# Side-chain recognition between a nanobody and SEC12-like protein 2

The target was SEC12-like protein 2 from Quercus, possibly a single domain of it: MNQVLYIAAVTGKGRNIVTWDTKTWKRIGSKTVVRDTILALIVSRDGKLLACGTTQGDVFILNSASKQFRTVVRKAHLGFVTALSFSHDSRALASVSLDSSARMTLIEEKKEAGACS

The starting nanobody, numbered sequentially along its chain, was: EVQLVESGGGLVQPGGSLRLSCAASGFTFPRYSMAWFRQAPGKEREFVAESFPNGGTDYGASVVGRFTMSRDDSKNTVYLQMNSLRAEDTAVYYCAALYDDSDDYDYEYWGQGTLVTVSS

A model of the two together, with the target as the first chain:
Amino acid sequence: MNQVLYIAAVTGKGRNIVTWDTKTWKRIGSKTVVRDTILALIVSRDGKLLACGTTQGDVFILNSASKQFRTVVRKAHLGFVTALSFSHDSRALASVSLDSSARMTLIEEKKEAGACS
Amino acid sequence: EVQLVESGGGLVQPGGSLRLSCAASGFTFPRYSMAWFRQAPGKEREFVAESFPNGGTDYGASVVGRFTMSRDDSKNTVYLQMNSLRAEDTAVYYCAALYDDSDDYDYEYWGQGTLVTVSS
Repeated sequence: MNQVLYIAAVTGKGRNIVTWDTKTWKRIGSKTVVRDTILALIVSRDGKLLACGTTQGDVFILNSASKQFRTVVRKAHLGFVTALSFSHDSRALASVSLDSSARMTLIEEKKEAGACS
Repeated sequence: EVQLVESGGGLVQPGGSLRLSCAASGFTFPRYSMAWFRQAPGKEREFVAESFPNGGTDYGASVVGRFTMSRDDSKNTVYLQMNSLRAEDTAVYYCAALYDDSDDYDYEYWGQGTLVTVSS
């Protein structure tokens, strides 16, 4: 059973997603992804996507392997993003905020652009 | 004109070592974050390592403890020292650059890639 835990952390340059091995509880990787404070971070059921929401109301969906952004919704909310949930099929993301709003974000198809874009 | 040129790829046995280089030109190198990515056939692109202008470095979970990234701002070059290589490290390795203060989270410049093959 190889499971990892993703933690939003403030290290060095900015806001990192830090990966931990749940068997040994060792830090096994990090990637600085955004400059704003991450308040919510979740992983999709299949482990292939990460989603984070920030104090600026932004919602980011990332490929878990590359940590490159799949979907960026700036100002998805006017206030703090406090909770996130992937749909069962991982094709949509629900987000909620202290501004009392909720949104559904459709996730782009899996194919990434080539080296250009 | 911006160029990122990777070199140092090749065939190596499991357990071996290899050092990749990426020479950059055409931009203010010390102001850029430099990263390595890799992509094996049939697999998604994977984050390998990133070096920031302030000296910080991030590593992907699959390579931490085995790979070491460094940069030399005087030579506009980044390096990836790959130790304890495994068959799973077989991939095309890409160098990429992103301006440190950019709000665009997509890397601006990419190299053509260098092939690393780890075979028994």

All structures and binding effects described here were predicted by computation, and none was measured in an experiment.

Step 1. F52Y+D58A altered two CDR2 residues of the binder. F52 had rested against target T32, while D58 had hydrogen-bonded to S30 and T32 and lain alongside K31. The pair was predicted to be damaging, and the variant could not be placed reliably on the target. Losing the hydrogen-bonding carboxylate was a plausible cause, although the added tyrosine hydroxyl could also have contributed.

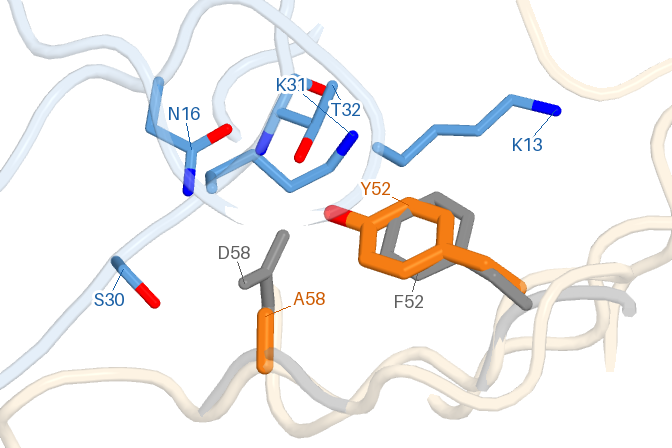
F52Y+D58A near target K13, N16 and S30 to T32, with old side chains in gray, new ones in orange and target residues in blue. In every panel, a dashed line is a polar contact in that particular model; the text goes by what most predictions agree on, which may be fewer bonds.

Step 2. N54I+Y105E combined a substitution in CDR2, where N54 only grazed target K13, with one in CDR3, where Y105 covered V34, F60 and F69. The calculation disfavored the combination, and no dependable complex emerged. A charged glutamate would be a poor partner for those three hydrophobic side chains, but its effect was not separated from that of N54I.

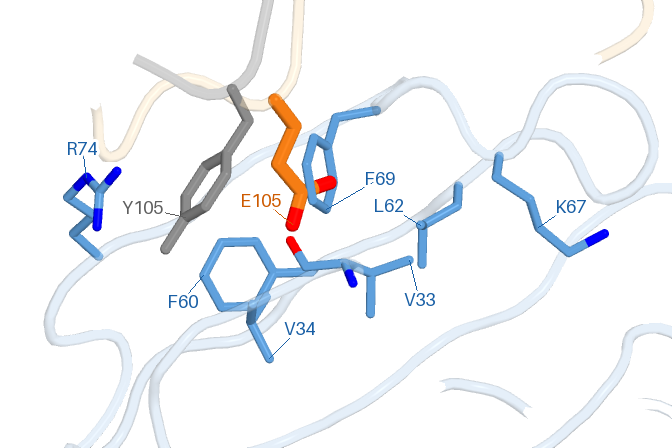
Y105E beside target V34, F60 and F69.

Step 3. D58T+D100Q removed two acidic groups from the binder. D58 had bonded to target S30 and T32, and the backbone of D100, in CDR3, to R35. This too was predicted to be damaging, leaving the binding mode unresolved. Threonine may have been unable to reproduce the carboxylate's bonds, and neutralizing D100 may have reduced attraction to a basic surface.

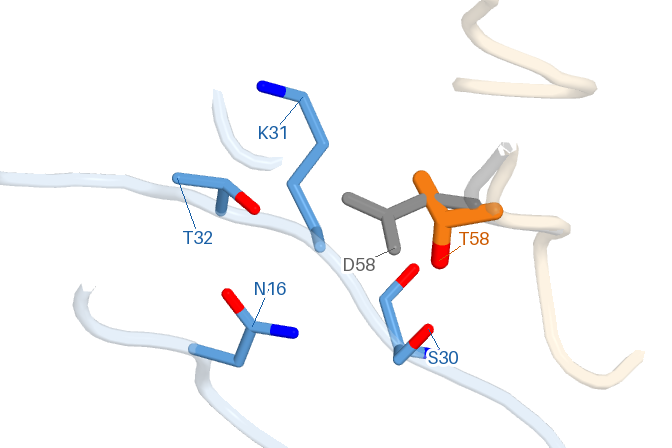
D58T among target N16, S30, K31 and T32.

Step 4. D58E+Y59F lengthened the acid facing target S30 and T32 and removed the hydroxyl from its CDR2 neighbor, whose backbone paired with that of S30. The calculation favored the variant, which became the parent sequence. E58 kept the aspartate's hydrogen bonds, added one to target N16 and lay more closely against T32. F59 preserved the backbone pairing, while binder F52 lost its contact with T32. The enlarged polar network may have helped, but neither substitution could be credited individually.

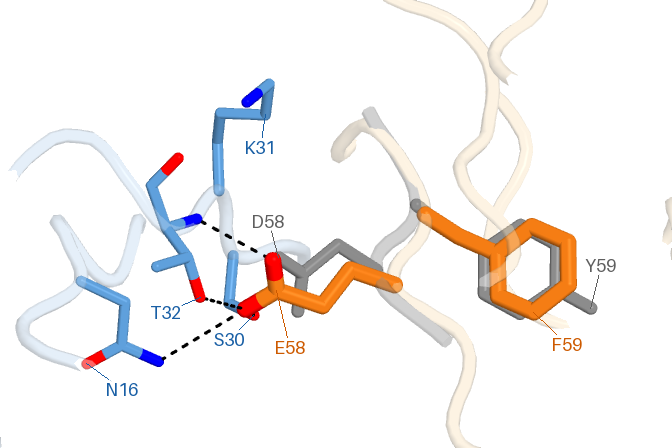
D58E+Y59F with target N16, S30, K31 and T32.

Step 5. F52L replaced the CDR2 ring, which now leaned on target K13, with a branched aliphatic group. The substitution was disfavored by the calculation, and the model no longer settled on a convincing arrangement. A broad, flat ring probably met the lysine's hydrocarbon stem, or supported its own loop, better than leucine could.

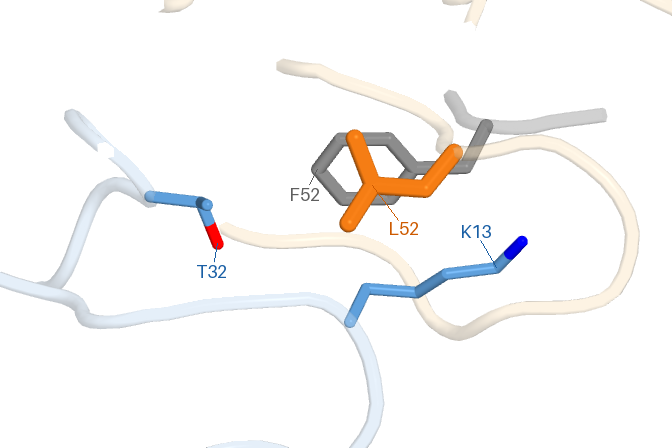
F52L near target K13 and T32.

Step 6. D103K reversed the charge of a CDR3 residue whose backbone hydrogen-bonded to target R74. It was predicted to be tolerated, with no clear gain, and the parent sequence was retained. K103 made only glancing contact with R35 and R74. That a positive charge was accepted near two arginines suggested that the side chain could turn toward solvent.

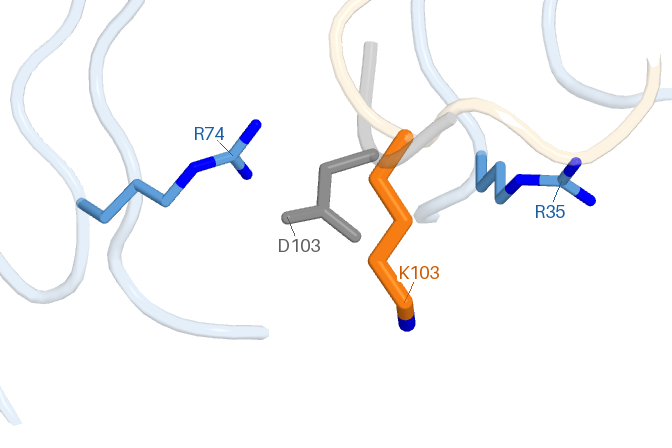
D103K beside target R35 and R74.

Step 7. S33I introduced a larger, hydrophobic side chain at a CDR1 position that had no persistent contact with the target. The substitution was predicted to be severely damaging, and no trustworthy complex was obtained. Direct contacts did not explain this, though isoleucine may have crowded neighboring binder residues that formed the binding surface.

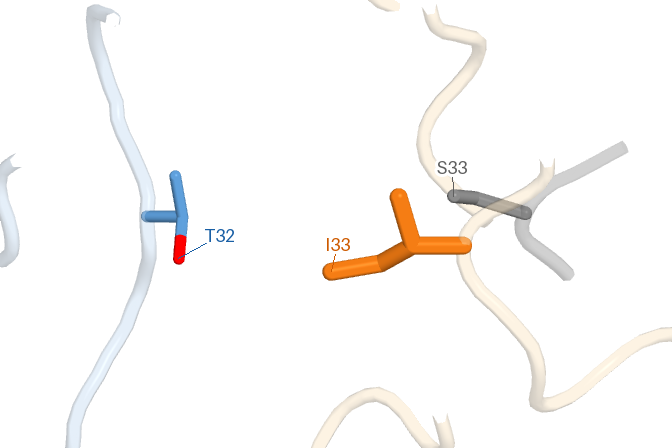
S33I in the vicinity of target T32.

Step 8. D104Y placed an aromatic ring in CDR3, where the aspartate had not engaged the target consistently. It was predicted to be highly advantageous and was carried into the parent sequence. Y104 lay against target V34, F60, F69 and V72, largely the patch first occupied by binder Y105, which now sat along T32, V33 and R35. In CDR2, E50 gained close contact with target K31 and a hydrogen bond to the T32 backbone, and F52 returned to T32. Binder Y107 lost its hydrogen bond to K31. The likely benefit was that one tyrosine buried the hydrophobic patch while the other engaged the adjoining strand.

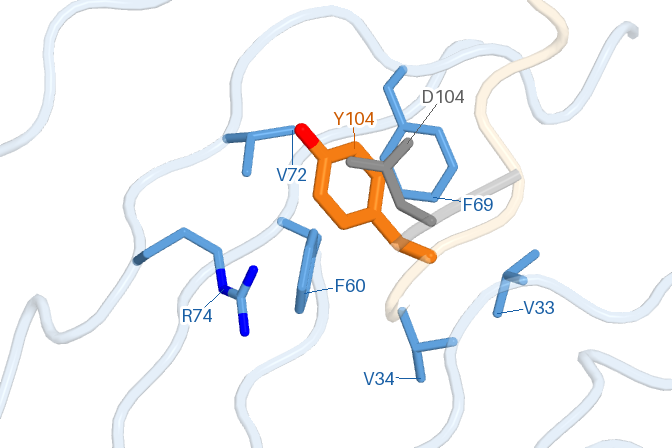
D104Y with target V34, F60, F69 and V72.

Step 9. Y107R exchanged a CDR3 tyrosine, by then only brushing target K31, for arginine. The calculation strongly disfavored it and yielded no credible placement of the binder. So light a contact hardly accounted for the result. The new positive charge may have repelled K31 or competed for binder E50, or the ring may have been needed to brace CDR3.

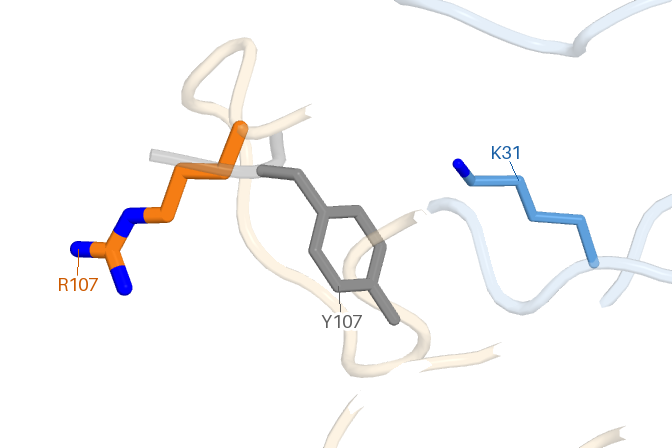
Y107R near target K31.

Step 10. D103L removed a CDR3 carboxylate that, in the current parent sequence, formed a salt bridge with target R74, while the residue's backbone paired with that of R35. The substitution was predicted to be tolerated but offered no advantage and was not kept. L103 maintained the backbone bond and rested on V34 and R35. Binder Y104 gained a hydrogen bond to the target's D58 and Y107 regained its bond to K31, while E50 and F52 lost some contacts. The salt bridge thus appeared dispensable, consistent with the acceptance of lysine here.

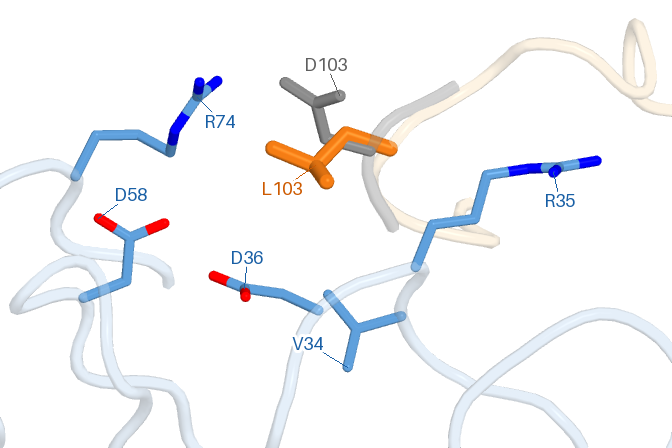
D103L among target V34, R35, D58 and R74.

Step 11. E50L made a CDR2 position nonpolar where glutamate had formed a salt bridge with target K31 and a hydrogen bond to the T32 backbone. The change was predicted to be very damaging. The binder adopted a different pose, with L50 against target S66. Leucine could supply neither polar interaction, and the shift suggested that the E50 charge pair helped to fix the binder's orientation.

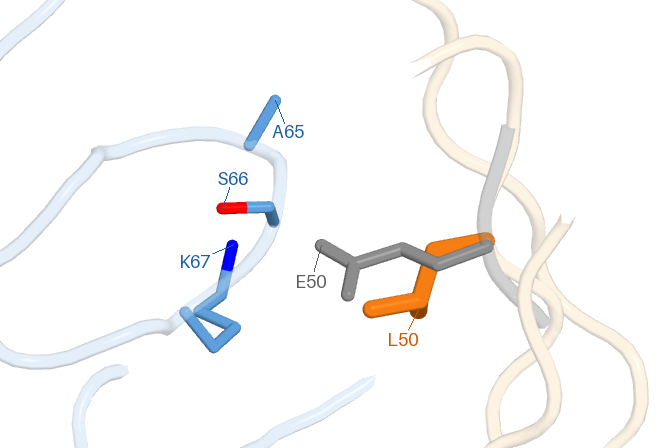
E50L with target A65, S66 and K67.

Step 12. S102Q enlarged a CDR3 residue that hydrogen-bonded to target R35 through its backbone. The calculation was indifferent to it, so the parent sequence stood. Q102 made the same bond, as expected for an interaction that did not involve the side chain.

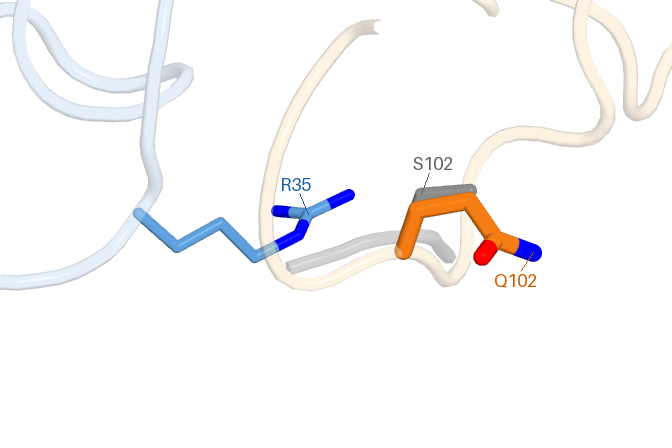
S102Q beside target R35.

Step 13. S102E+D106M changed the same serine, with its backbone bond to target R35, together with a CDR3 aspartate that lay against F69. The pair was disfavored by the calculation. Both contacts survived, and binder Y107 bonded to K31, but Y105 lost its packing against R35 and E50 lost its close fit to K31 and its bond to T32. A small rearrangement of CDR3 may have been responsible, although it could not be assigned to either substitution.

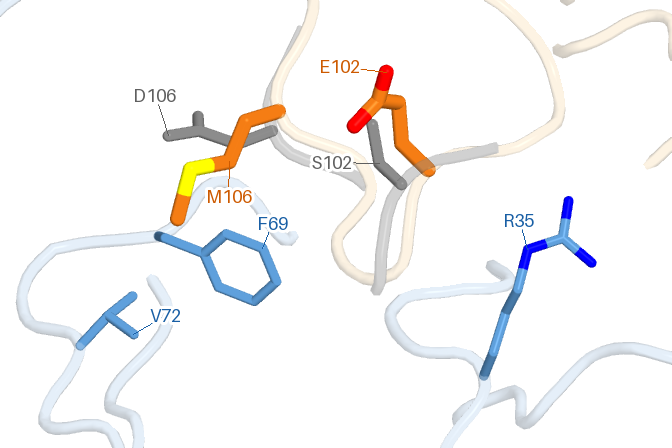
S102E+D106M near target R35, F69 and V72.

Step 14. E58D restored the shorter acid at the CDR2 position that bonded to target N16, S30 and T32. The reversion was predicted to be tolerated, and E58 remained in the parent sequence. Aspartate reached all three partners, although framework W110 lost a contact with target A113. In this background the carboxylate seemed to matter more than its reach, which cautioned against attributing the gain in step 4 to length alone.

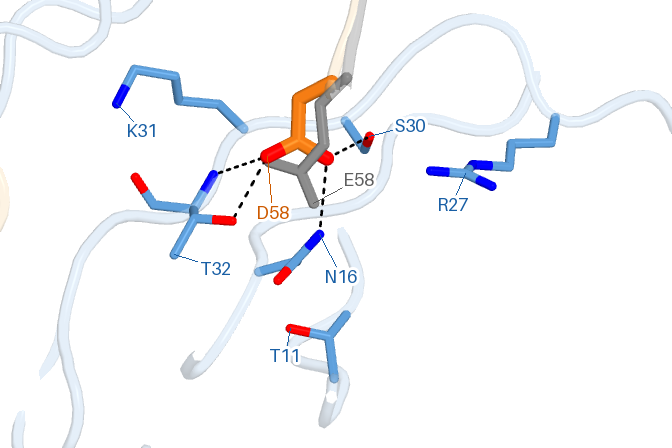
E58D among target N16, S30, K31 and T32.

Step 15. Y105K+D106I altered adjacent CDR3 residues. Y105 had lain along target T32, V33 and R35, hydrogen-bonding to R35 and pairing backbones with V33, while D106 touched F69. The calculation disfavored the double substitution. K105 kept the T32 and V33 contacts but lost those with R35, and I106 stayed against F69. New hydrogen bonds from binder D101, Y104 and Y107 accompanied lost contacts at E50 and F52. Lysine was probably a poorer neighbor for an arginine than tyrosine had been, though D106I may have shared the cost.

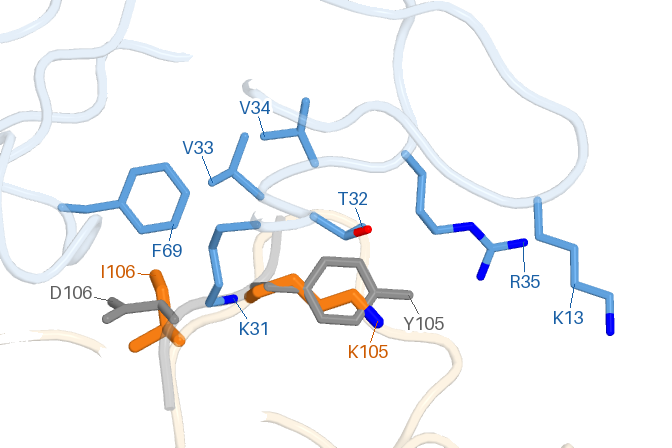
Y105K+D106I with target T32, V33, R35 and F69.

Step 16. E58H put an imidazole in place of the CDR2 carboxylate that linked target N16, S30 and T32. It was predicted to be severely damaging, and the complex could not be modelled with confidence. Histidine can form hydrogen bonds, but it lacks the negative charge and paired oxygens that apparently suited this site beside K31. The result agreed with those for the alanine and threonine variants, this time without a second substitution.

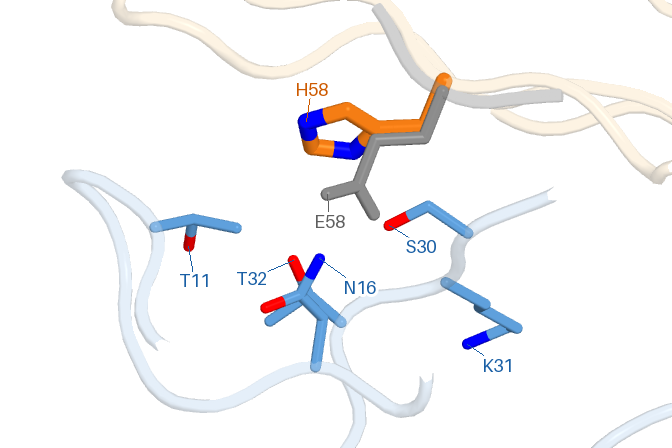
E58H near target N16, S30, K31 and T32.

Step 17. D106S shortened and neutralized the CDR3 residue lying against target F69. The substitution was predicted to be tolerated, without improving on the parent sequence. S106 scarcely reached F69. Binder Y107 engaged K31, while E50 kept its salt bridge but lost its other contacts, as in step 13. Neither the charge at position 106 nor its contact with F69 therefore seemed essential.

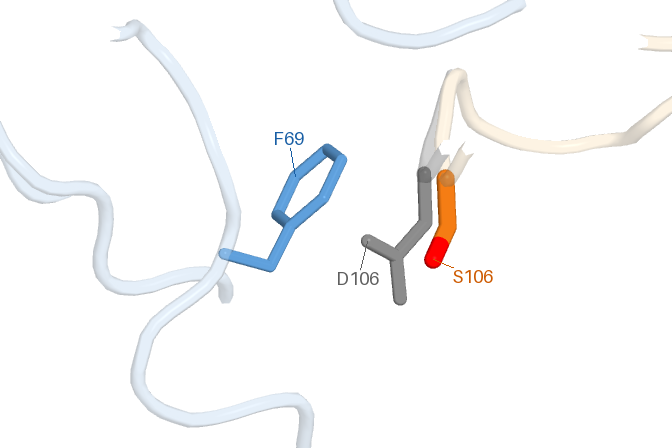
D106S beside target F69.

The best design overall carried D58E+Y59F+D104Y and was strongly favored over the starting nanobody, although its interface was predicted with only moderate confidence. Its sequence was: EVQLVESGGGLVQPGGSLRLSCAASGFTFPRYSMAWFRQAPGKEREFVAESFPNGGTEFGASVVGRFTMSRDDSKNTVYLQMNSLRAEDTAVYYCAALYDDSDYYDYEYWGQGTLVTVSS

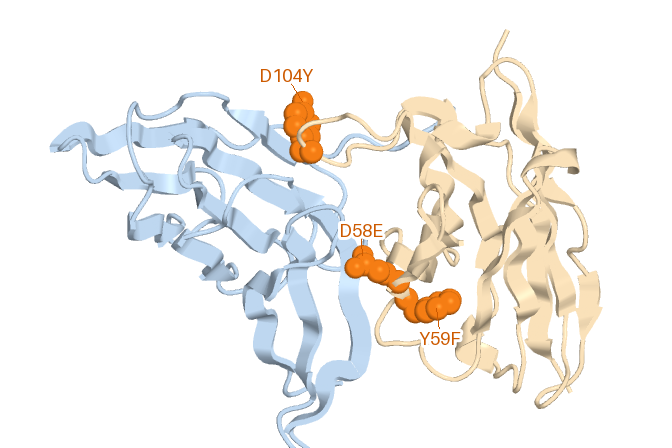
The final complex, with the target in pale blue, the binder in pale orange and the substituted side chains as orange spheres.

Taken together, the predictions favored a binder that combined acidic anchors in CDR2 with aromatic cover from CDR3. The target's strand from S30 to T32 called for glutamate at binder position 50, paired with K31, and either glutamate or aspartate at 58. The hydrophobic patch of target V34, F60, F69 and V72 was best served by tyrosine at 104, the largest single improvement. Tyrosine at 105 and phenylalanine at 52 were also worth retaining, though the evidence for 105 came only from paired substitutions. Framework F37, F47 and W110 contributed contacts around target S66 and Q68 but were never varied.

The calculation was more permissive at binder positions 102 and 103, which held target R35 through their backbones, and it accepted serine at 106. The changes to avoid were loss of either CDR2 carboxylate, leucine at 52, a bulky branched residue at 33 and arginine at 107. The last two showed that a residue with little or no target contact was not necessarily free to change.